# Mutating a nanobody against UPF0102 protein CCDG5_1136

The target is UPF0102 protein CCDG5_1136 from Eubacteriales.

Target sequence: MGRNSSGKIGEDAAAEFLTDKGWNIIERNYHTRQGEIDIIATFGGYIIFVEVKTRLENSLFLPREAVDQKKQAKLIQAALMYISSHEIGLLQPRFDVIEVIASKNKEIKQINLIENAFGL

Starting nanobody, numbered sequentially: ELQLVESGGGLVQAGGSLTVSCAASGFTISKHVLGWSRQAPGKERELVAAITSTGFKFYADTVKGRFTISRDNAKNTLYLQMNSLKPEDTAMYYCAKFQSDDSEGYLYWGQGTQVTVSG

This is the structural model for those sequences.
Amino acid sequence: MGRNSSGKIGEDAAAEFLTDKGWNIIERNYHTRQGEIDIIATFGGYIIFVEVKTRLENSLFLPREAVDQKKQAKLIQAALMYISSHEIGLLQPRFDVIEVIASKNKEIKQINLIENAFGL
Amino acid sequence: ELQLVESGGGLVQAGGSLTVSCAASGFTISKHVLGWSRQAPGKERELVAAITSTGFKFYADTVKGRFTISRDNAKNTLYLQMNSLKPEDTAMYYCAKFQSDDSEGYLYWGQGTQVTVSG
Repeated sequence: MGRNSSGKIGEDAAAEFLTDKGWNIIERNYHTRQGEIDIIATFGGYIIFVEVKTRLENSLFLPREAVDQKKQAKLIQAALMYISSHEIGLLQPRFDVIEVIASKNKEIKQINLIENAFGL
Repeated sequence: ELQLVESGGGLVQAGGSLTVSCAASGFTISKHVLGWSRQAPGKERELVAAITSTGFKFYADTVKGRFTISRDNAKNTLYLQMNSLKPEDTAMYYCAKFQSDDSEGYLYWGQGTQVTVSG
């Protein structure tokens, strides 16, 4: 399936957005047997596991979609695998969602960070 | 040899409470990420709670506020306290150990203990 160019554009935009906010991105596209994580970053005493969702501009009149429970479970499992295999010290785990709003021409219109979107 | 042995399951009325236990052998539970998964008939297995080596706890939204994960390092035993049980909590409950290699990982599970919530 070669359709991921708009998803990659959204992930690249999210990564730039977080970097501009002073976050330290430590990994992208972390993959496990149970799930994957789009961005792993550190900031302010946290290690933050980020899901990136891209929405089209014309869907702004629709309710914002939450990450469904099955996807949340896979993200948490992947984060737990990361924690089990990496030294995170005293960093507090957190799960965030970034909503990237783009036009059909792949122009980035808006980026929303939703902190503590799920988990604890 | 690694072993995870779940126990404490049973039949409970909706609104009731139950604690399930997982006795571990062959490794020290305080040094690992451990969790509880459950599988209802016809459903995929899902992680419901986990605890890291530093004591950080995770819960699925469907059980948050009702379930509590804990461990007793002296007994090398993991617990799941389940309160305010609902019929949808009916499942086989598995103790899980997170095992990783490089960029991929897998879970070890025990044989499970059945929890049935009548309602």

All structures here are computer models, and the binding outcomes drawn from them are predictions, not measurements.

## Round 1

Predicted binding by the variant with Phe58 to Leu, Gly105 to Leu and Leu107 to Ile trails that of the running best, the starting nanobody. In CDR2, position 58 trades the target's hydrophobic Leu80, Pro93 and Phe95 for Leu120. Both new CDR3 side chains reach target Met81, but framework Leu47 loses target Gln77. The lost aromatic packing may outweigh the gains, though no mutation is isolated.

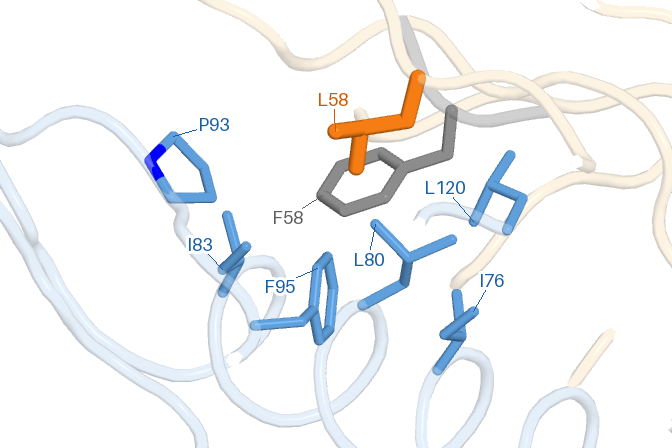
Phe58 to Leu near target Leu80, Pro93, Phe95 and Leu120, with the old side chain gray, the new one orange and target residues blue. The close-ups each come from a single predicted structure, whose polar contacts are dashed; the text goes by what most predictions agree on, which may be fewer bonds.

## Round 2

Introducing Leu107 to Ile alone increases the binder's predicted affinity. Leucine only grazes target Gln34 and Gln77, whereas isoleucine settles against Gln34. Binder Phe98 also gains target Gln77, and binder Ser100 gains target Ser84, so the shifted branch point may help seat CDR3. The mutation is carried forward.

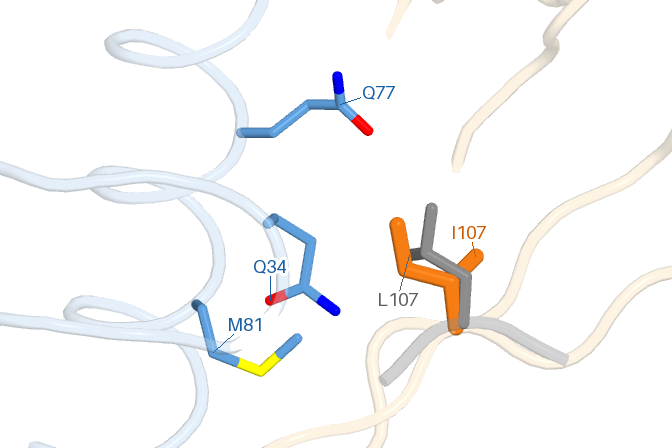
Leu107 to Ile beside target Gln34, Gln77 and Met81.

## Round 3

The Phe56 to Arg variant shows much poorer predicted binding. The CDR2 phenylalanine rests on target Gln92, Pro93 and Leu120, and with arginine the binder cannot be placed reliably. A long, positively charged side chain probably suits this uncharged patch badly.

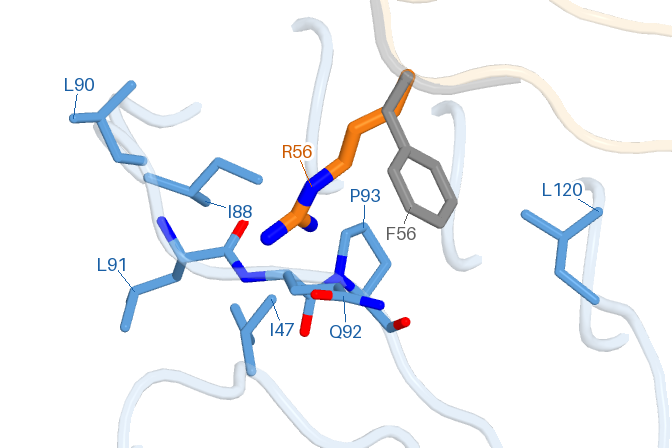
Phe56 to Arg, laid onto the earlier pose, near target Gln92, Pro93 and Leu120.

## Round 4

Gly105 to Leu: a much worse binder, by prediction. The glycine backbone hydrogen-bonds to target Arg33, and leucine exchanges that bond for contact with target Met81. Binder Glu104 loses its own backbone bond to Arg33, while binder Leu47 and Ser100 lose packing on target Gln77 and Ser84. In this design, the added bulk seems to disturb how CDR3 meets the target loop.

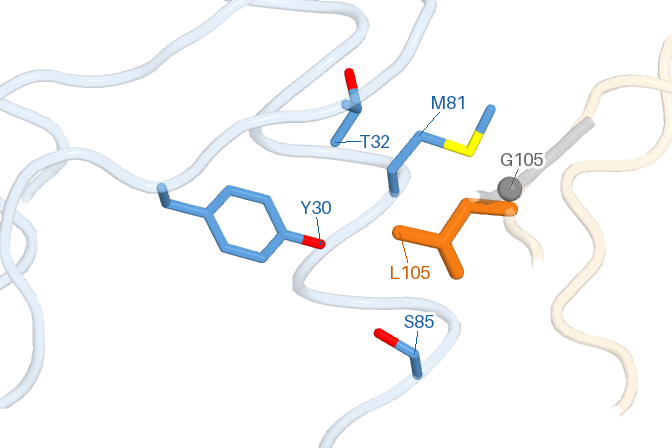
Gly105 to Leu among target Tyr30, Thr32, Met81 and Ser85.

## Round 5

Once Ser100 to Pro is made, the binder is expected to grip the target about as tightly as the running best does. Proline keeps this CDR3 position against target Ser84 and Ser85 but cannot donate serine's hydrogen bond to the Ser84 backbone. That bond may matter little, or a new contact between binder Glu104 and target Thr32 may compensate. Serine stays.

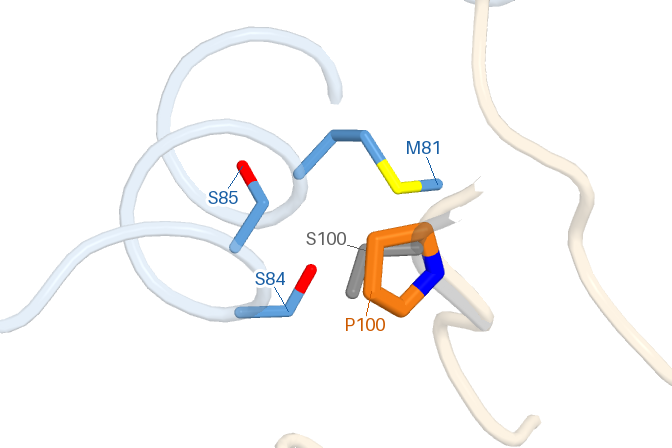
Ser100 to Pro beside target Met81, Ser84 and Ser85.

## Round 6

With Phe56 to Arg, Ser100 to Pro and Ser103 to Asp, the modeled interaction loses strength against the running best. Arg56 keeps target Gln92 but gives up Pro93 and Leu120, and binder Phe58 loses target Phe95. In CDR3, Pro100 adds target Met81, position 103 still only brushes target His31, and Asp101 gains a salt bridge to target Arg33. These additions apparently do not repay the lost CDR2 packing.

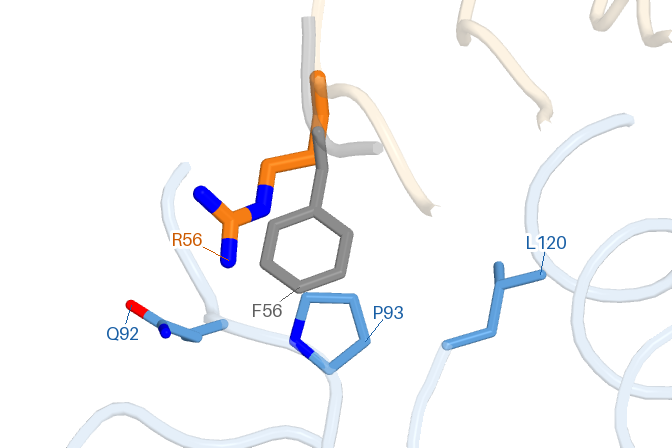
Phe56 to Arg with target Gln92, Pro93 and Leu120.

## Round 7

Computed binding by the Thr52 to Asn variant falls far behind that of the running best. This CDR2 threonine leans on Ile83 in the target helix, and the variant yields no dependable complex. Asparagine is more polar and lacks threonine's methyl group, which likely makes it a poor partner for isoleucine.

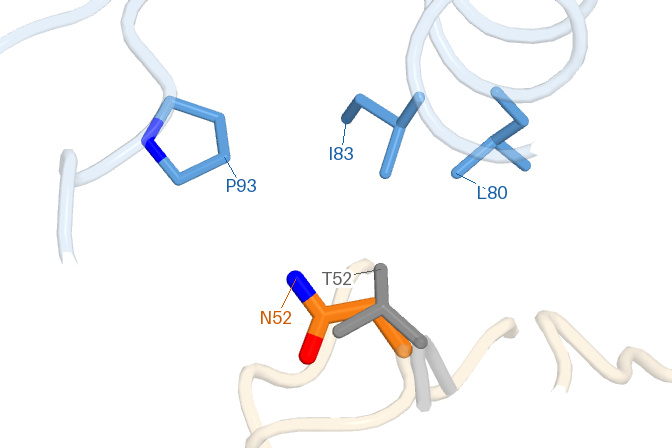
Thr52 to Asn near target Leu80, Ile83 and Pro93.

## Round 8

Introducing Ala50 to Gln, Ser100 to Arg and Gly105 to Ile sharply decreases predicted affinity. In the running best, CDR2 Ala50 touches target Leu80, Ser100 lies against target Ser84 and Ser85, and Gly105 bonds to target Arg33. All three small residues grow, so crowding is plausible, but the variant's placement is too uncertain to show where.

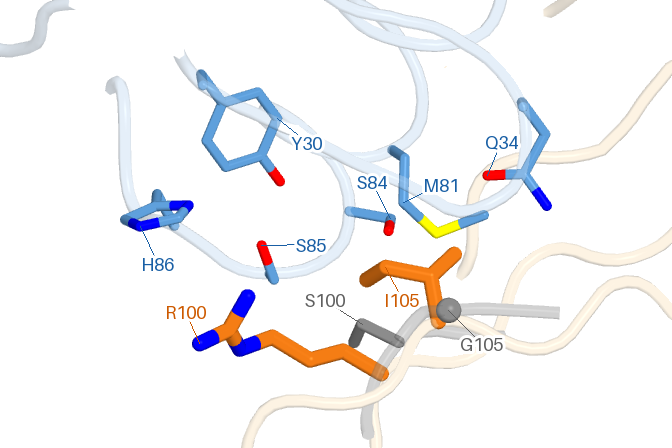
Ser100 to Arg and Gly105 to Ile, laid onto the earlier pose, near target Gln34, Met81, Ser84 and Ser85.

## Round 9

The variant with Ile29 to Phe, Ser100 to Pro and Gly105 to Leu shows poorer predicted binding. Position 29 in CDR1 makes no lasting contact in either form. Pro100 drops the hydrogen bond to target Ser84, and Leu105 reaches target Met81 while the backbone bonds from positions 104 and 105 to target Arg33 disappear, echoing round 4. Binder Val33 and Phe98 also lose target Ile83 and Gln77, respectively.

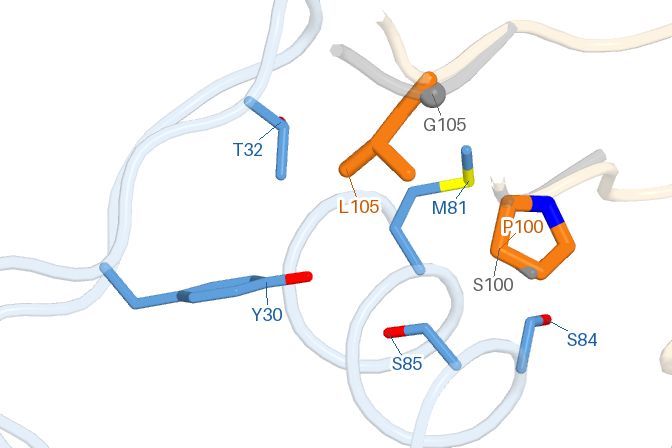
Ser100 to Pro and Gly105 to Leu with target Thr32, Met81, Ser84 and Ser85.

## Round 10

Tyr59 to Met: essentially no change in predicted binding. Either CDR2 residue merely skims target Leu120, suggesting that this side chain contributes little. Binder Ser100 loses its packing against target Ser84 without evident cost. Tyrosine stays.

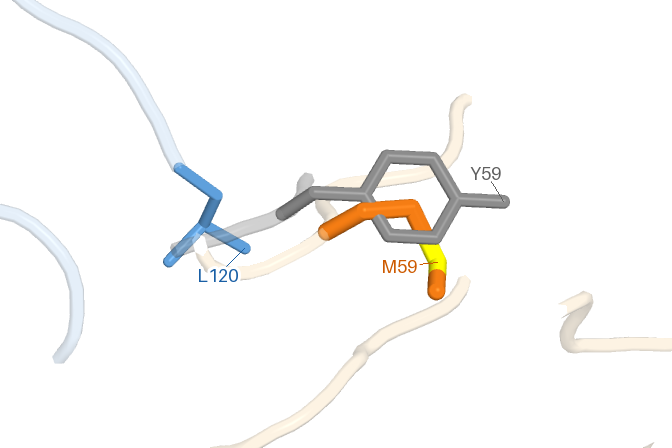
Tyr59 to Met beside target Leu120.

## Round 11

Once Val33 to Thr, Phe58 to Leu and Tyr59 to Leu are made, the predicted grip is about as tight as that of the running best. In CDR1, the more polar Thr33 keeps target Leu80 but loses Ile83 and Ser84. Leu58 keeps target Phe95 and swaps Leu80 and Pro93 for Leu120, while position 59 stays peripheral. Binder Leu47, Ala60 and Asp61 also engage Leu120, perhaps balancing the losses. None of these mutations is kept.

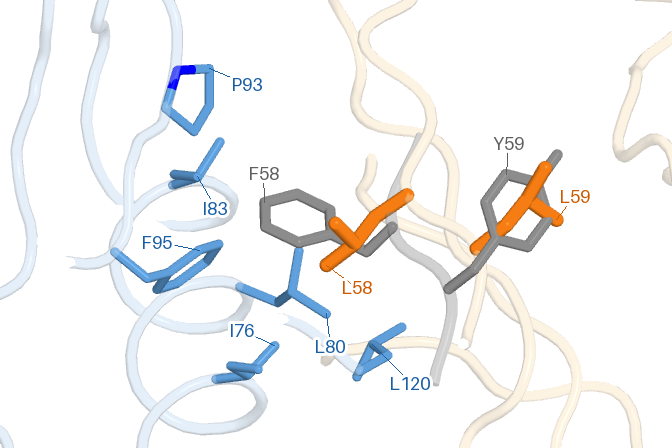
Phe58 to Leu and Tyr59 to Leu near target Leu80, Pro93, Phe95 and Leu120.

## Round 12

The modeled interaction made by the Tyr106 to Thr variant keeps roughly the strength of the running best. The CDR3 tyrosine has only glancing contact with target Arg33, Gln34 and Met81, whereas threonine hydrogen-bonds to Arg33. Lost packing between binder Ser100 and target Ser84 may cancel that gain. The running best is unchanged.

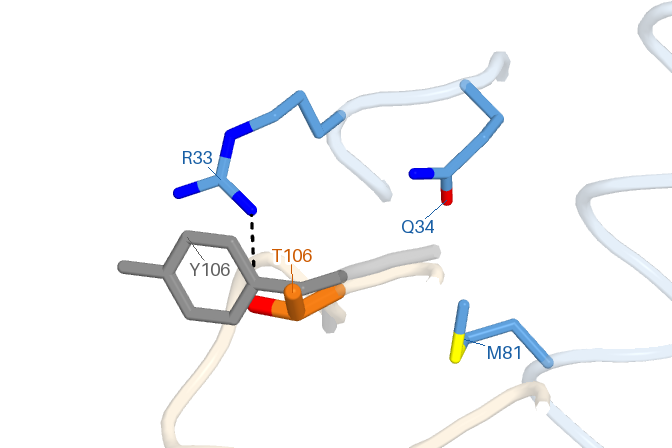
Tyr106 to Thr with target Arg33, Gln34 and Met81.

## Round 13

Predicted binding by the variant with Val33 to Phe, Gln99 to Leu and Glu104 to Gln lags far behind that of the running best. Beforehand, Val33 fits against target Leu80, Ile83 and Ser84, Gln99 hardly meets target Met81, and Glu104 forms a salt bridge with target Arg33. No trustworthy arrangement emerges for the variant. A ring crowding the helix or the lost charge could be responsible.

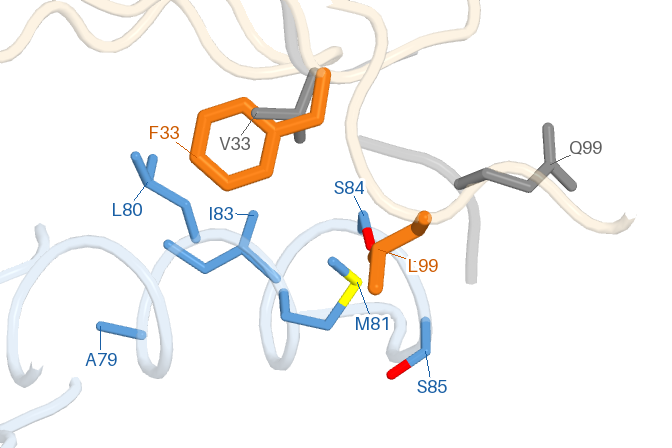
Val33 to Phe and Gln99 to Leu, laid onto the earlier pose, near target Leu80, Met81, Ile83 and Ser84.

## Round 14

Introducing Ser53 to Lys, Phe56 to Tyr and Phe58 to Met into CDR2 increases predicted affinity. Ser53 has no stable partner, whereas lysine reaches target Glu87 for a salt bridge and hydrogen-bonds to the backbone of target Ser84 and His86. A positive charge generally suits the exposed carbonyls at a helix's C-terminal end.

Tyr56 retains target Gln92 and Pro93 but releases Leu120, which flexible Met58 adds to its contacts with target Leu80, Pro93 and Phe95. Binder Leu47 and Ala60 also pick up Leu120. The credit cannot be divided, and all three mutations join Ile107 in the running best.

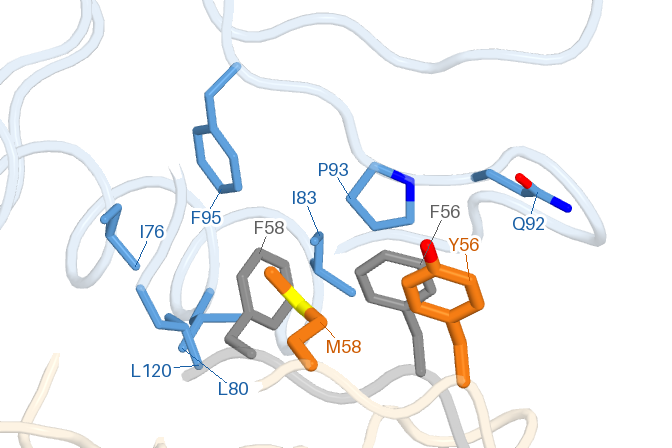
Phe58 to Met and Phe56 to Tyr with target Leu80, Gln92, Pro93, Phe95 and Leu120.

## Round 15

The variant with Ser100 to Ile, Glu104 to Asp and Ile107 to Tyr shows poorer computed binding. Ile100 extends from target Ser85 to Met81 and Ser84, Asp104 replaces a backbone bond to target Arg33 with a salt bridge, and Tyr107 keeps target Gln77 but loses Gln34. Meanwhile binder Val33 and Ala50 leave target Leu80, and Val33 also leaves Ile83. The altered CDR3 may shift the other loops off the helix.

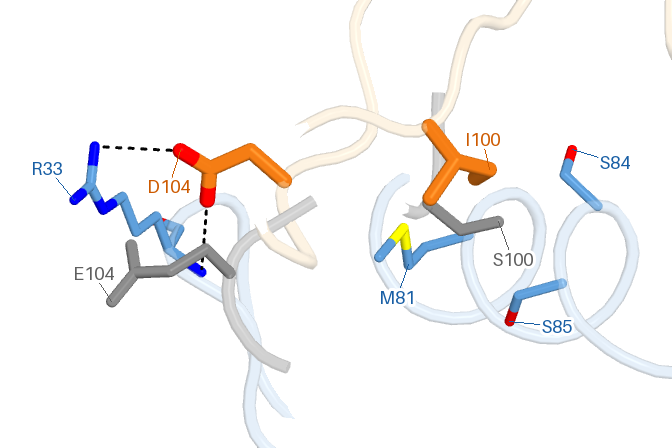
Glu104 to Asp and Ser100 to Ile near target Arg33, Met81, Ser84 and Ser85.

## Round 16

Ala50 to Tyr, Met58 to Phe and Gln99 to Tyr: a far worse binder in the predictions. Ala50 and Met58 share target Leu80, and Gln99 sits at the edge of target Met81. The variant has no reliable fit to inspect. Since earlier designs accommodate Phe58, the new tyrosines are likelier causes, particularly the one replacing a small alanine.

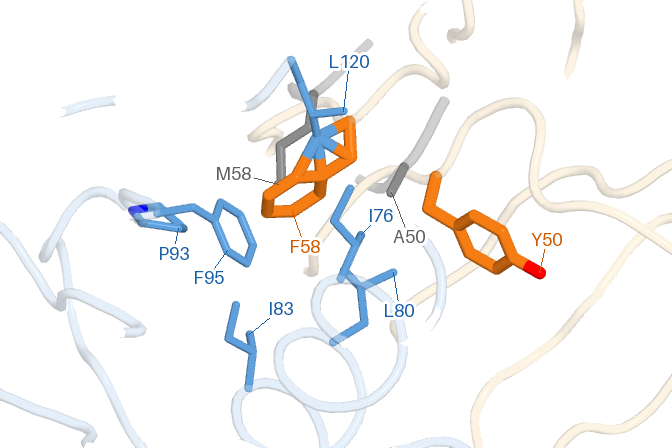
Met58 to Phe and Ala50 to Tyr among target Leu80, Ile83, Pro93 and Phe95.

## Round 17

Once Thr54 to Ile, Tyr56 to Phe and Gly105 to Ser are made, the binder is expected to grip more loosely than the running best does. CDR2 position 54 goes from grazing target Gly89 to lying against Leu90, and Phe56 keeps target Gln92 and Pro93. Ser105 firms up glycine's faint contacts with target Gln34 and Met81. Binder Glu104 loses its backbone bond to target Arg33, but the contacts do not clearly explain the decline.

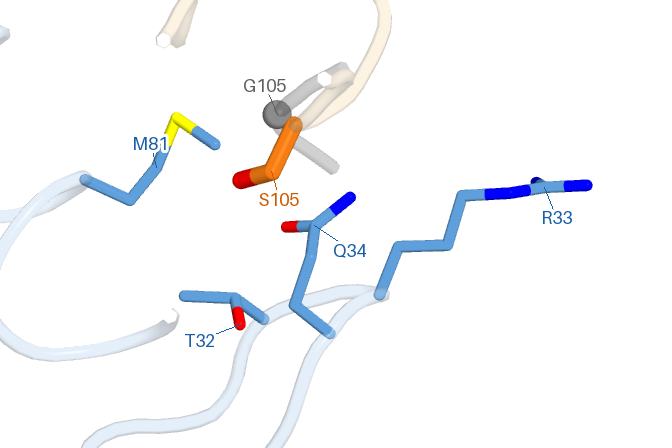
Gly105 to Ser beside target Thr32, Arg33, Gln34 and Met81.

## Round 18

With Tyr56 to Gln, Tyr106 to Glu and Ile107 to Tyr, the modeled interaction gains strength over the running best. Gln56 leaves target Pro93, lies along Leu90, Leu91 and Gln92, and hydrogen-bonds to the Leu90 backbone. Binder Thr54 and Lys57 add hydrogen bonds to target Gly89 and Gln92.

Position 106 loses target Arg33 and only brushes Gln77, while position 107 lets go of target Gln34 and Gln77. Binder Val33 and Ala50 lose target Leu80, and Lys53 loses its bond to target His86. The gain therefore plausibly comes from CDR2, where a slim amide suits exposed target backbone, though no variant isolates it. All three mutations are carried forward.

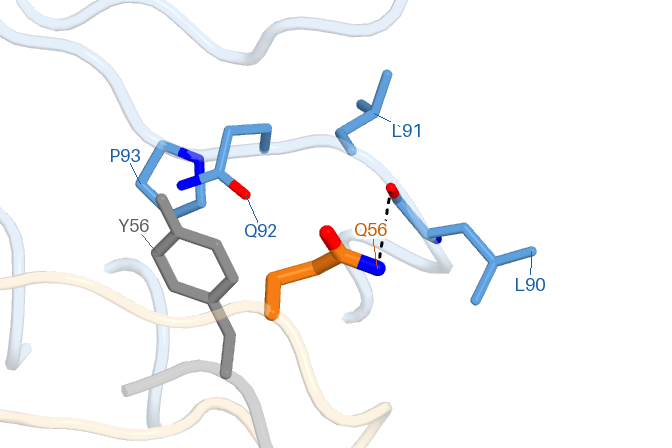
Tyr56 to Gln with target Leu90, Leu91, Gln92 and Pro93.

## Round 19

Predicted binding by the Gly105 to Leu variant resembles that of the running best. Glycine now scarcely meets target Gln34, whereas leucine bonds to it through the backbone and touches target Leu80 and Met81. Binder Ser103 and Glu104 engage target Arg33, but binder Met58 and Ser100 lose helix contacts. Unlike in round 4, Gly105 has no Arg33 bond to forfeit, which may explain the tolerance. Glycine stays.

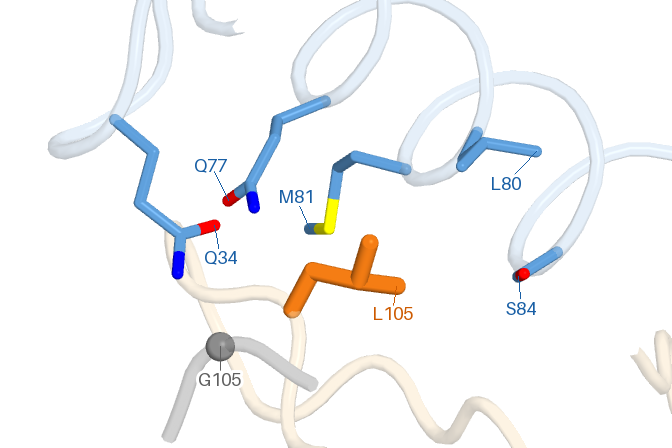
Gly105 to Leu near target Gln34, Leu80 and Met81.

## The resulting design

The overall best is the round 18 design, predicted to bind far better than the start and with a confidently modeled interface. Its net mutations are Ser53 to Lys, Phe56 to Gln, Phe58 to Met, Tyr106 to Glu and Leu107 to Tyr.

Final sequence: ELQLVESGGGLVQAGGSLTVSCAASGFTISKHVLGWSRQAPGKERELVAAITKTGQKMYADTVKGRFTISRDNAKNTLYLQMNSLKPEDTAMYYCAKFQSDDSEGEYYWGQGTQVTVSG

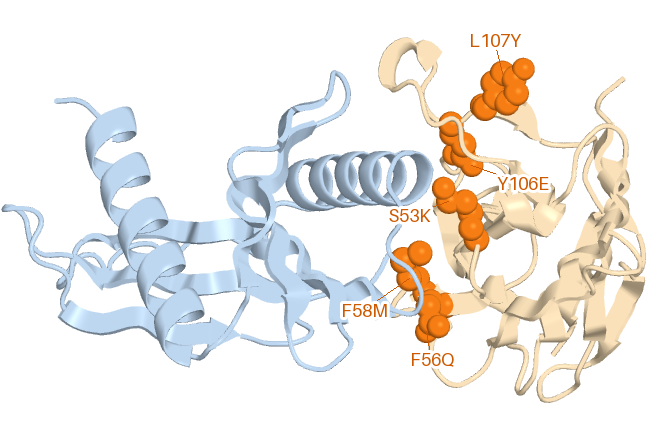
The final complex, with the target pale blue, the binder pale orange and side chains that differ from the start as orange spheres.

## What this target wants

The predictions favor an interface led by CDR2. Its hydrophobic part places Met58 against target Leu80, Ile83, Pro93 and Leu120, supported by compact Thr52 and CDR1 Val33 on Ile83, and framework Leu47 and Ala60 on Leu120. Its polar part pairs a positive Lys53 with target Glu87 and uses Thr54, a neutral Gln56 and the Lys57 backbone to hydrogen-bond along target Gly89 through Gln92. The choices at 53, 56 and 58 are supported only in combination with other mutations.

In CDR3, hydrophobic Phe98 and small Ser100 cover the target helix, and Asp102 bonds to the backbone of target Arg33. Binder positions 59 and 106 appear tolerant, while preferences at 105 and 107 seem to depend on the surrounding design.

The predictions disfavor arginine at 56, asparagine at 52, and replacing Gly105 while its backbone holds target Arg33. Bulky residues at binder positions 33 and 50 also look risky, although they appear only alongside other mutations.